Engineer: The binder covers a surface made mostly of loops, edged by helices and strands, on a thiol-disulfide isomerase or thioredoxin from Persephonella.

Target: MKNIIVSITTAILFFSFMSYGKKAPDVYFEDLNGKKVYVEDFKGKPTVLVFWQLYCHSCKKELPEISKLAKEYEGKVRFYAVVIGTRDILQIEEKKREWGFDLPVLIAGYKAKSAFGIFGTPITVVIDKNLDIKGKIIGSRRTFRLKEILDKVVQE

Starting minibinder: SSIEEILEELNEEYLYELIEEAEDAIEKIEASGGNPKREDVMQLIQTIYNLVEFFIYILEKIEEAQ

The predicted pose of the binder on its target:
């Protein structure tokens, strides 16, 4: 059991790193004012989408760390905290204050959630300036890996 | 092969993270003395939902490979 679990984990981490290069889906999100934000609008600058949920304990830990990391890429990389499974603006803003992250928030409807293949949270997607997906990080506590992807994407 | 790629997409650390999140919620609910916080109950429900979605995702990938 333990050796099989270790082997599967190692393979998943390696494959996840190598699975990028696919074009980001042609969908939109909504900002907290109800304005549509299209994936096409991300063209020209790398963008990080951090998918989260209101009751995600791992997101509570991960979002502040990504918010801190985002300051290292200010002006070079666009960051969004993309919430799924809710449109309750008041709860979203309360979690932002309670958890202590300052990333701008987008709301993903079912279509955007499905098109990005979001089966849970946190999931972090890195999109380069050409709208190619360069990384998809599943789970929390992977800020070092995100930084590695971003350093590469910024230099391209 | 596609099946080998699907098995590589299994994220053991994410599965353990979900299990830990469920256990954390269960411990808080059990410690409540019959008056659990709504947030802890919702954490458990959402974690179970995400676990189900994770396995459905894996099963769909397996079917697509065939």
């Amino acid at each position: 059991m333990k050796n099989i679990i270790v082997s599967i984990t190692t393979a998943i981490l390696f494959f996840s790193f190598m699975s990028y290069g696919k074009k980001a889906p042609d969908v939109y999100f909504e900002d907290l004012n109800g304005k549509k934000v299209y994936v096409e609008d991300f063209k020209g600058k790398p963008t990080v989408l951090v998918f989260w949920q209101l009751y995600c304990h791992s997101c509570k830990k991960e979002l502040p760390e990504i918010s801190k990391l985002a300051k290292e890429y200010e002006g070079k990389v666009r960051f969004y905290a993309v919430v799924i499974g809710t449109r309750d603006i008041l709860q979203i803003e309360e979690k932002k204050r309670e958890w202590g992250f300052d990333l701008p928030v987008l709301i993903a409807g079912y279509k955007a959630k499905s098109a990005f293949g979001i089966f849970g949270t946190p999931i972090t997607v890195v999109i380069d300036k050409n709208l190619d997906i360069k990384g998809k990080i599943i789970g929390s506590r992977r800020t070092f890996r995100l930084k590695e992807i971003l350093d590469k994407v910024v230099q391209e | 092969s596609s099946i080998e790629e699907i098995l590589e997409e299994l994220n053991e650390e994410y599965l353990y993270e979900l299990i830990e999140e469920a256990e954390d919620a269960i411990e808080k609910i059990e410690a409540s003395g019959g008056n659990p916080k709504r947030e802890d109950v919702m954490q458990l429900i959402q974690t179970i939902y995400n676990l189900v979605e994770f396995f459905i995702y894996i099963l769909e990938k397996i079917e697509e490979a065939q």

Analyst: The structures and binding outcomes here are all predicted, not measured. Binder helix 2 lies near target I138 and S140, while helix 3 runs past target Y55 and F119. Each mutant is compared with the baseline, the best design so far.

Engineer: Take E to D at position 53 and F to L at position 54. Both original residues rest on target F119, and E53 forms a salt bridge with target K113.

Analyst: The pair is predicted to be neutral, so the baseline stays. Both smaller side chains still reach F119, and the salt bridge survives. Keeping the charge and hydrophobic character apparently suffices here.

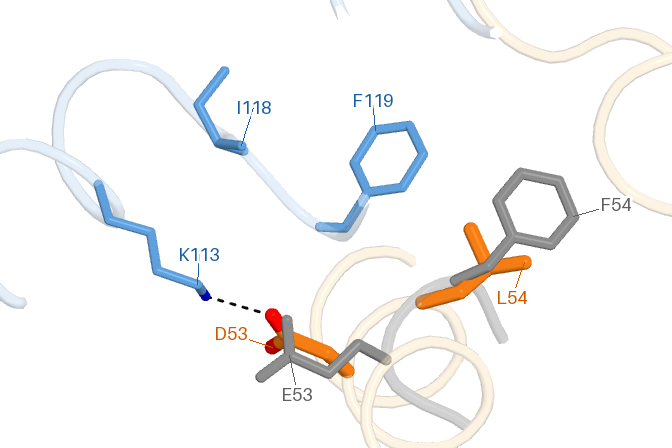
E to D at position 53 and F to L at position 54 near target K113 and F119, with old side chains gray, new ones orange and target residues blue. Each close-up shows one of several predicted models, with close polar atoms joined by dashes; the text counts only contacts that most of the models share.

Engineer: What about E to W at position 13, M to Y at position 42 and Q to V at position 46? E13 pairs with target R142, M42 contacts target Y55, and Q46 lies against target Q53 and Y55, hydrogen-bonding to the latter's backbone.

Analyst: Predicted affinity falls. The binder shifts, with W13 against target R141 and R142 and bonded to the S140 backbone. Y42 and V46 both meet Y55, but valine's side chain cannot hydrogen-bond. Losing that bond and the salt bridge may outweigh the new packing.

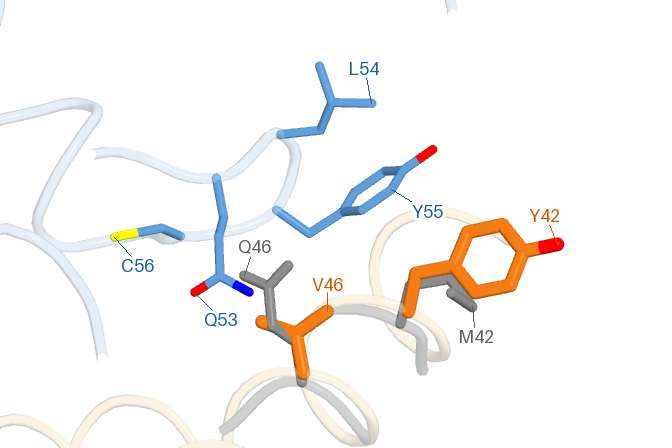
Q to V at position 46 and M to Y at position 42 near target Q53 and Y55.

Engineer: And E to W at position 17, Q to E at position 43 and E to D at position 53? E17 hydrogen-bonds to target S58 and S140, Q43 grazes target Y55 and H57, and E53 pairs with target K113.

Analyst: These are predicted to be beneficial, and the mutant becomes the baseline. In a shifted pose, W17 covers target G120, T121, I123, I138 and G139, E43 settles against Y55 and H57, and D53 keeps the salt bridge. Binder Y14 gains hydrogen bonds to the target backbone at G117 and F119, though E13 loses target R142. Glycines and isoleucines plausibly suit a broad indole ring, but no substitution can be credited alone.

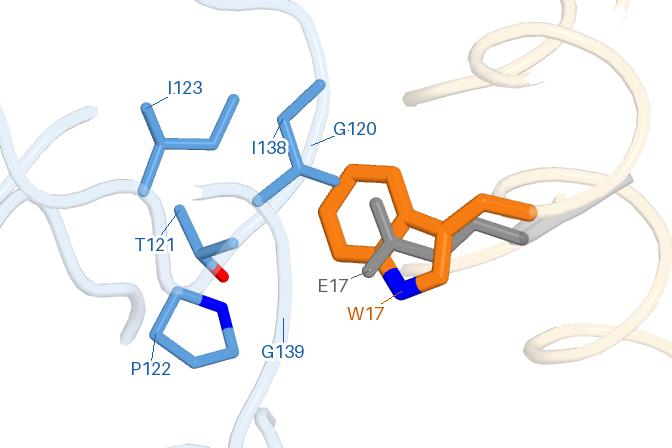
E to W at position 17 near target G120, I123 and I138, with the earlier binder overlaid on the mutant's pose.

Engineer: How about E to L at position 39 and Y to L at position 57? E39 contacts target Y55 and pairs with target K95, while Y57 leans on target F119.

Analyst: Predicted affinity falls sharply, and the binder cannot be placed reliably. Leucine offers neither a charge for K95 nor a ring for F119, so either loss could matter.

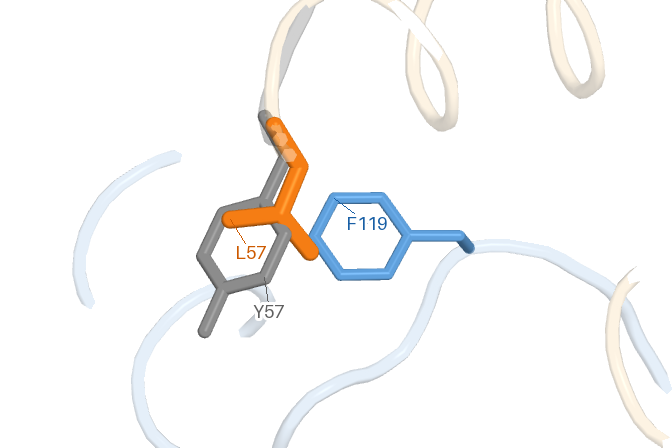
Y to L at position 57 near target F119, overlaid on the baseline pose.

Engineer: Consider L to F at position 7, which has no consistent target partner, and L to T at position 18, which brushes target F119 and G120.

Analyst: That is predicted to be deleterious. F7 finds target F15, outside the main site, and T18 only skims F119. Binder W17 loses target G120 and I123, and Y14 loses its bond to the F119 backbone, suggesting that helix 2 sits less snugly.

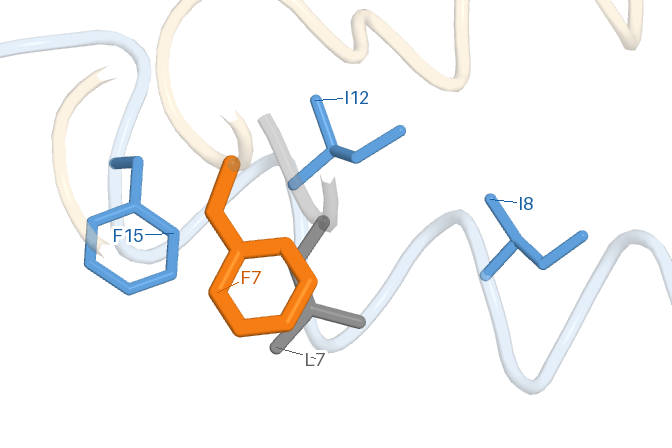
L to F at position 7 near target I8, I12 and F15.

Engineer: What follows from E to D at position 39, Y to N at position 49 and N to D at position 50? E39 meets target Y55 and K95, Y49 has no regular contact, and N50 rests on target F119 while hydrogen-bonding to target Q53.

Analyst: Predicted affinity falls a long way. D39 hardly reaches its partners, and N49 stays clear of the target. D50 keeps its contacts and adds target G120. Aspartate may be too short at position 39, and a charge beside F119 may be costly to bury.

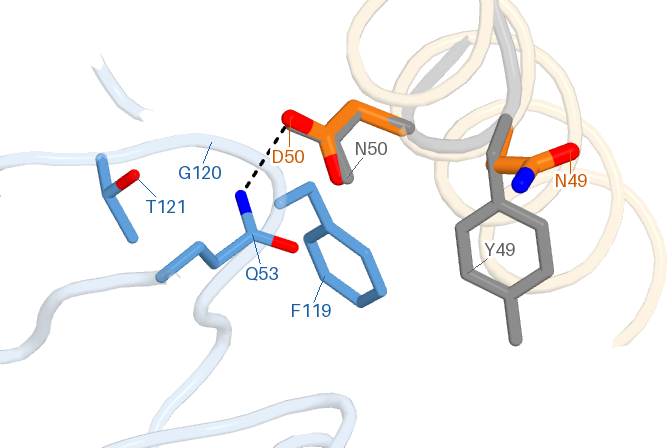
N to D at position 50 and Y to N at position 49 near target Q53, F119 and G120.

Engineer: Suppose we take K to S at position 28, E to V at position 39 and M to V at position 42. K28 hydrogen-bonds to target H57, E39 pairs with target K95, and both E39 and M42 touch target Y55.

Analyst: The set is predicted to be strongly deleterious, leaving no dependable arrangement of the complex. The shorter side chains probably cannot span these gaps, and valine also favors helices less.

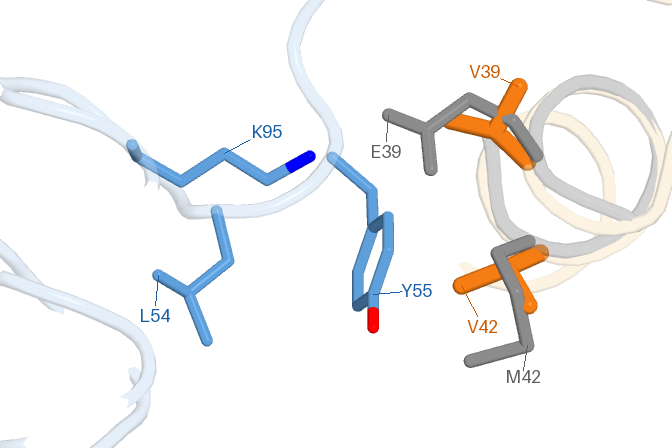
E to V at position 39 and M to V at position 42 near target Y55 and K95, overlaid on the baseline pose.

Engineer: What of E to D at position 12, a loop residue without a steady target contact, and E to R at position 21, which hydrogen-bonds to target S58?

Analyst: Predicted affinity rises, making this the new baseline. D12 remains off the interface, and R21 only grazes target T121. Elsewhere, binder L18 closes onto target F119, while E43 and Q46 hydrogen-bond to the target backbone at H57 and Y55, respectively. The benefit may be indirect, since the new side chains' own contacts don't explain it.

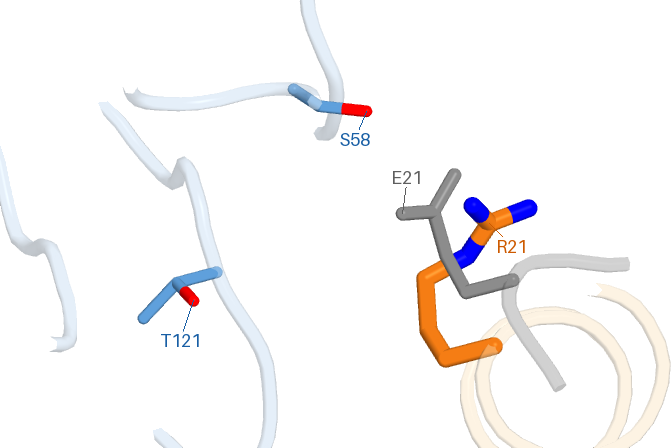
E to R at position 21 near target S58 and T121.

Engineer: Now E to D at position 39, N to D at position 50 and Y to A at position 57? The original residues contact target K95, target Q53 and F119, and target S114 and F119, respectively.

Analyst: Predicted affinity falls steeply, and the binder's placement becomes uncertain. Both aspartates appeared in an earlier unfavorable mutant, and alanine removes a ring from beside F119, so several causes are possible.

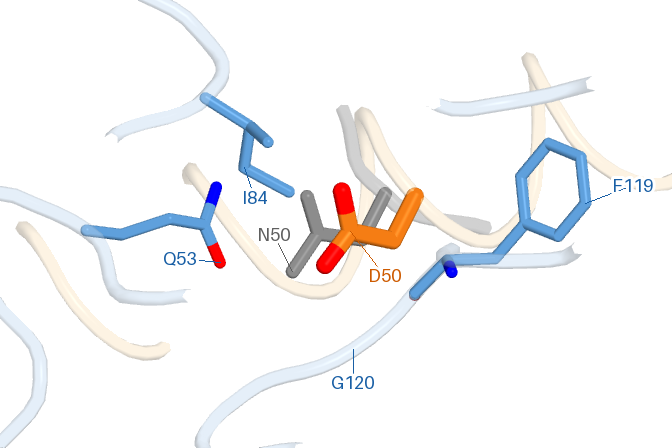
N to D at position 50 near target Q53 and F119, overlaid on the baseline pose.

Engineer: And N to D at position 50 with F to L at position 54? Both original residues touch target F119, and N50 also bonds to target Q53.

Analyst: The pairing is predicted to be highly deleterious, with no trustworthy binding geometry. L54 was tolerated earlier, which casts suspicion on the charge of D50, although that was on a different baseline.

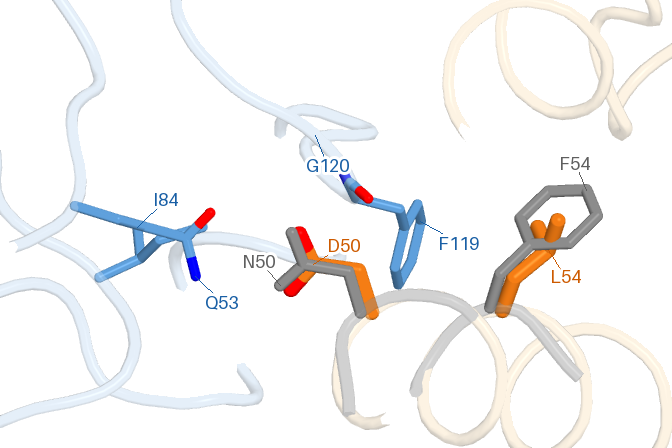
N to D at position 50 and F to L at position 54 near target Q53 and F119, overlaid on the baseline pose.

Engineer: Take E to A at position 39, E to H at position 43 and N to I at position 50. E39 pairs with target K95, E43 holds target Y55 and H57, and N50 meets target Q53 and F119.

Analyst: Predicted affinity falls heavily, and no convincing complex emerges. Isoleucine is uncharged but cannot hydrogen-bond to Q53, and alanine cannot pair with K95. Lost polar contacts are a plausible cause.

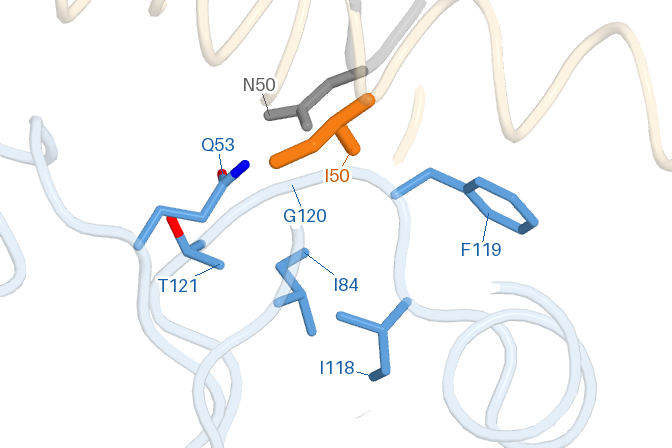
N to I at position 50 near target Q53 and F119, overlaid on the baseline pose.

Engineer: How do L to W at position 18 and F to S at position 54 fare? L18 and F54 both press against target F119.

Analyst: They are predicted to be severely deleterious, and the binding mode is unresolved. Tryptophan may crowd F119, while serine would take away hydrophobic cover.

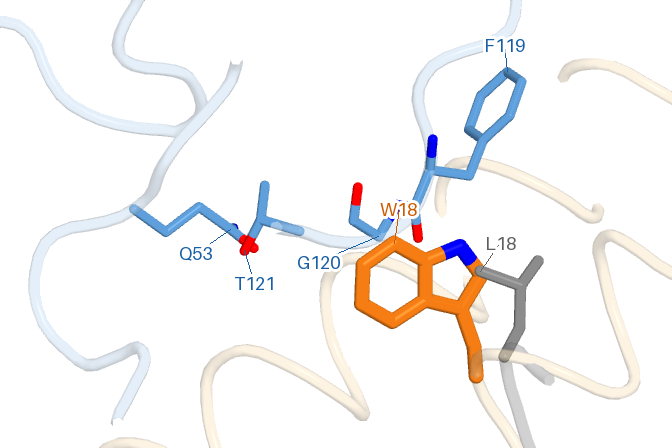
L to W at position 18 near target F119 and G120, overlaid on the baseline pose.

Engineer: What about Y to M at position 14 and F to I at position 54? Y14 bonds to the target backbone at G117 and F119 and lies on target I123 and I138. F54 contacts F119.

Analyst: Predicted affinity falls markedly. M14 retains only I123, while I54 still meets F119. Methionine cannot replace tyrosine's hydrogen bonds, a likely cost, though the branched isoleucine may contribute.

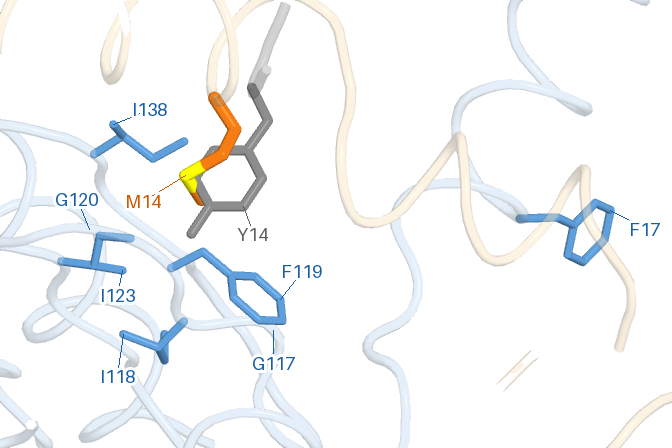
Y to M at position 14 near target G117, F119, I123 and I138.

Engineer: Consider E to M at position 43, F to I at position 54 and E to M at position 60. E43 contacts target Y55 and H57, F54 touches target F119, and E60 hydrogen-bonds to target Y110.

Analyst: This mutant is predicted to be strongly deleterious, and its position on the target is unclear. Methionine is a poor hydrogen-bond acceptor, which may matter at both sites, and I54 again complicates the reading.

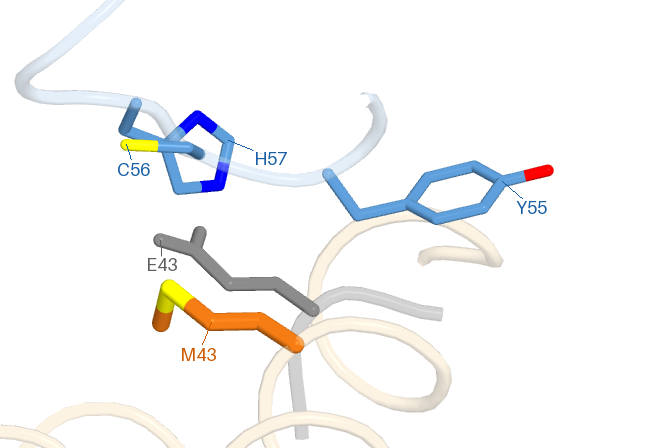
E to M at position 43 near target Y55, C56 and H57.

Engineer: And S to P at position 1 with E to K at position 27? Neither original residue touches the target consistently.

Analyst: Predicted affinity falls sharply, with no reliable placement. Contacts don't explain this, which is a reason for caution in blaming particular contacts for other large drops.

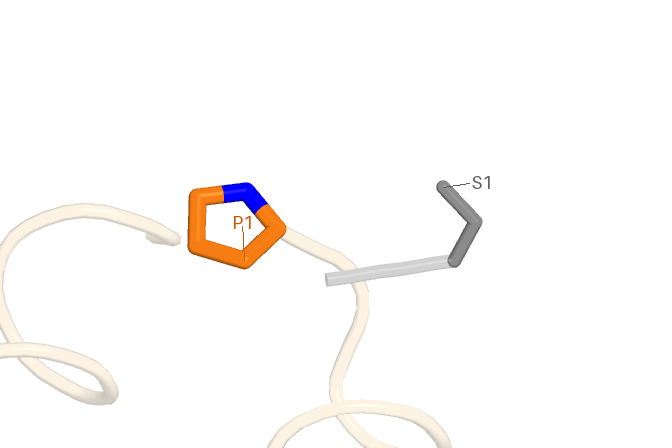
S to P at position 1, overlaid on the baseline pose, with no target residue close enough to draw.

Engineer: What happens with L to H at position 18 and M to W at position 42? L18 rests on target F119, and M42 on target Y55.

Analyst: Predicted affinity falls greatly, and the complex is poorly defined. Histidine may be too polar beside F119, or tryptophan too bulky at Y55.

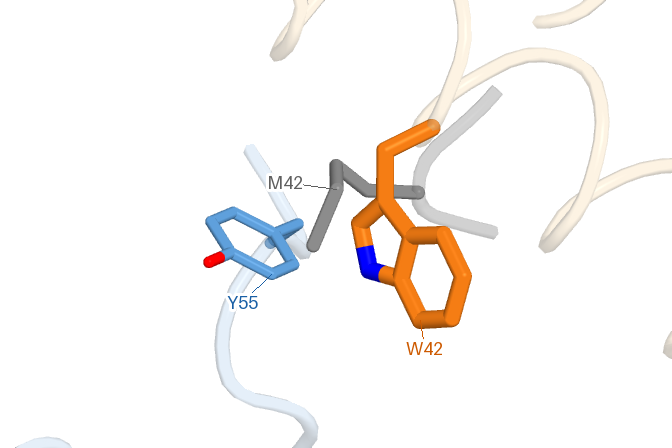
M to W at position 42 near target Y55.

Engineer: Which design comes out best overall?

Analyst: The baseline carrying D12, W17, R21, E43 and D53. Its predicted affinity is far above the start's, and its interface is modelled with confidence.

Final sequence: SSIEEILEELNDEYLYWLIERAEDAIEKIEASGGNPKREDVMELIQTIYNLVDFFIYILEKIEEAQ

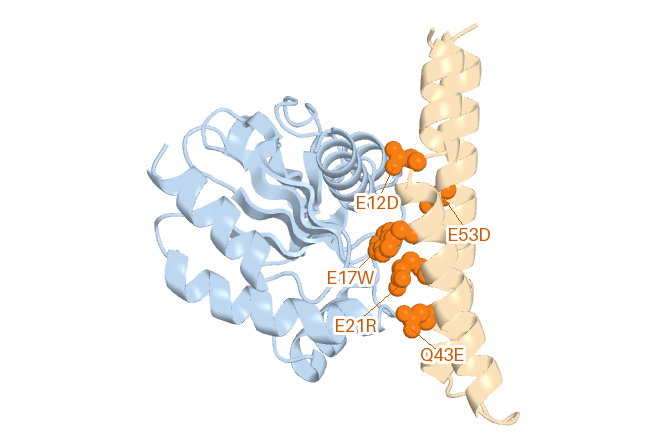
The final complex, with the target pale blue, the binder pale orange and side chains that differ from the start as orange spheres.

Engineer: So what does this target want from a binder?

Analyst: The predictions favor aromatics on helix 2: Y14 bonding to the target's loop backbone, and W17 over its glycine and isoleucine patch. They favor hydrophobic cover for target F119 from binder L18, F54 and Y57, with a neutral hydrogen-bonding N50 alongside. At target Y55 and H57, they favor flexible M42 and the long polar side chains of K28, E43 and Q46. Binder acids complete the interface, with E39 reaching target K95, D53 pairing with target K113 and E60 bonding to target Y110.

They disfavor shortening or neutralizing E39, putting a charge at position 50, removing tyrosine at position 14 or 57, and placing polar or oversized residues at position 18. Because substitutions always come in groups here, each of these preferences remains an inference.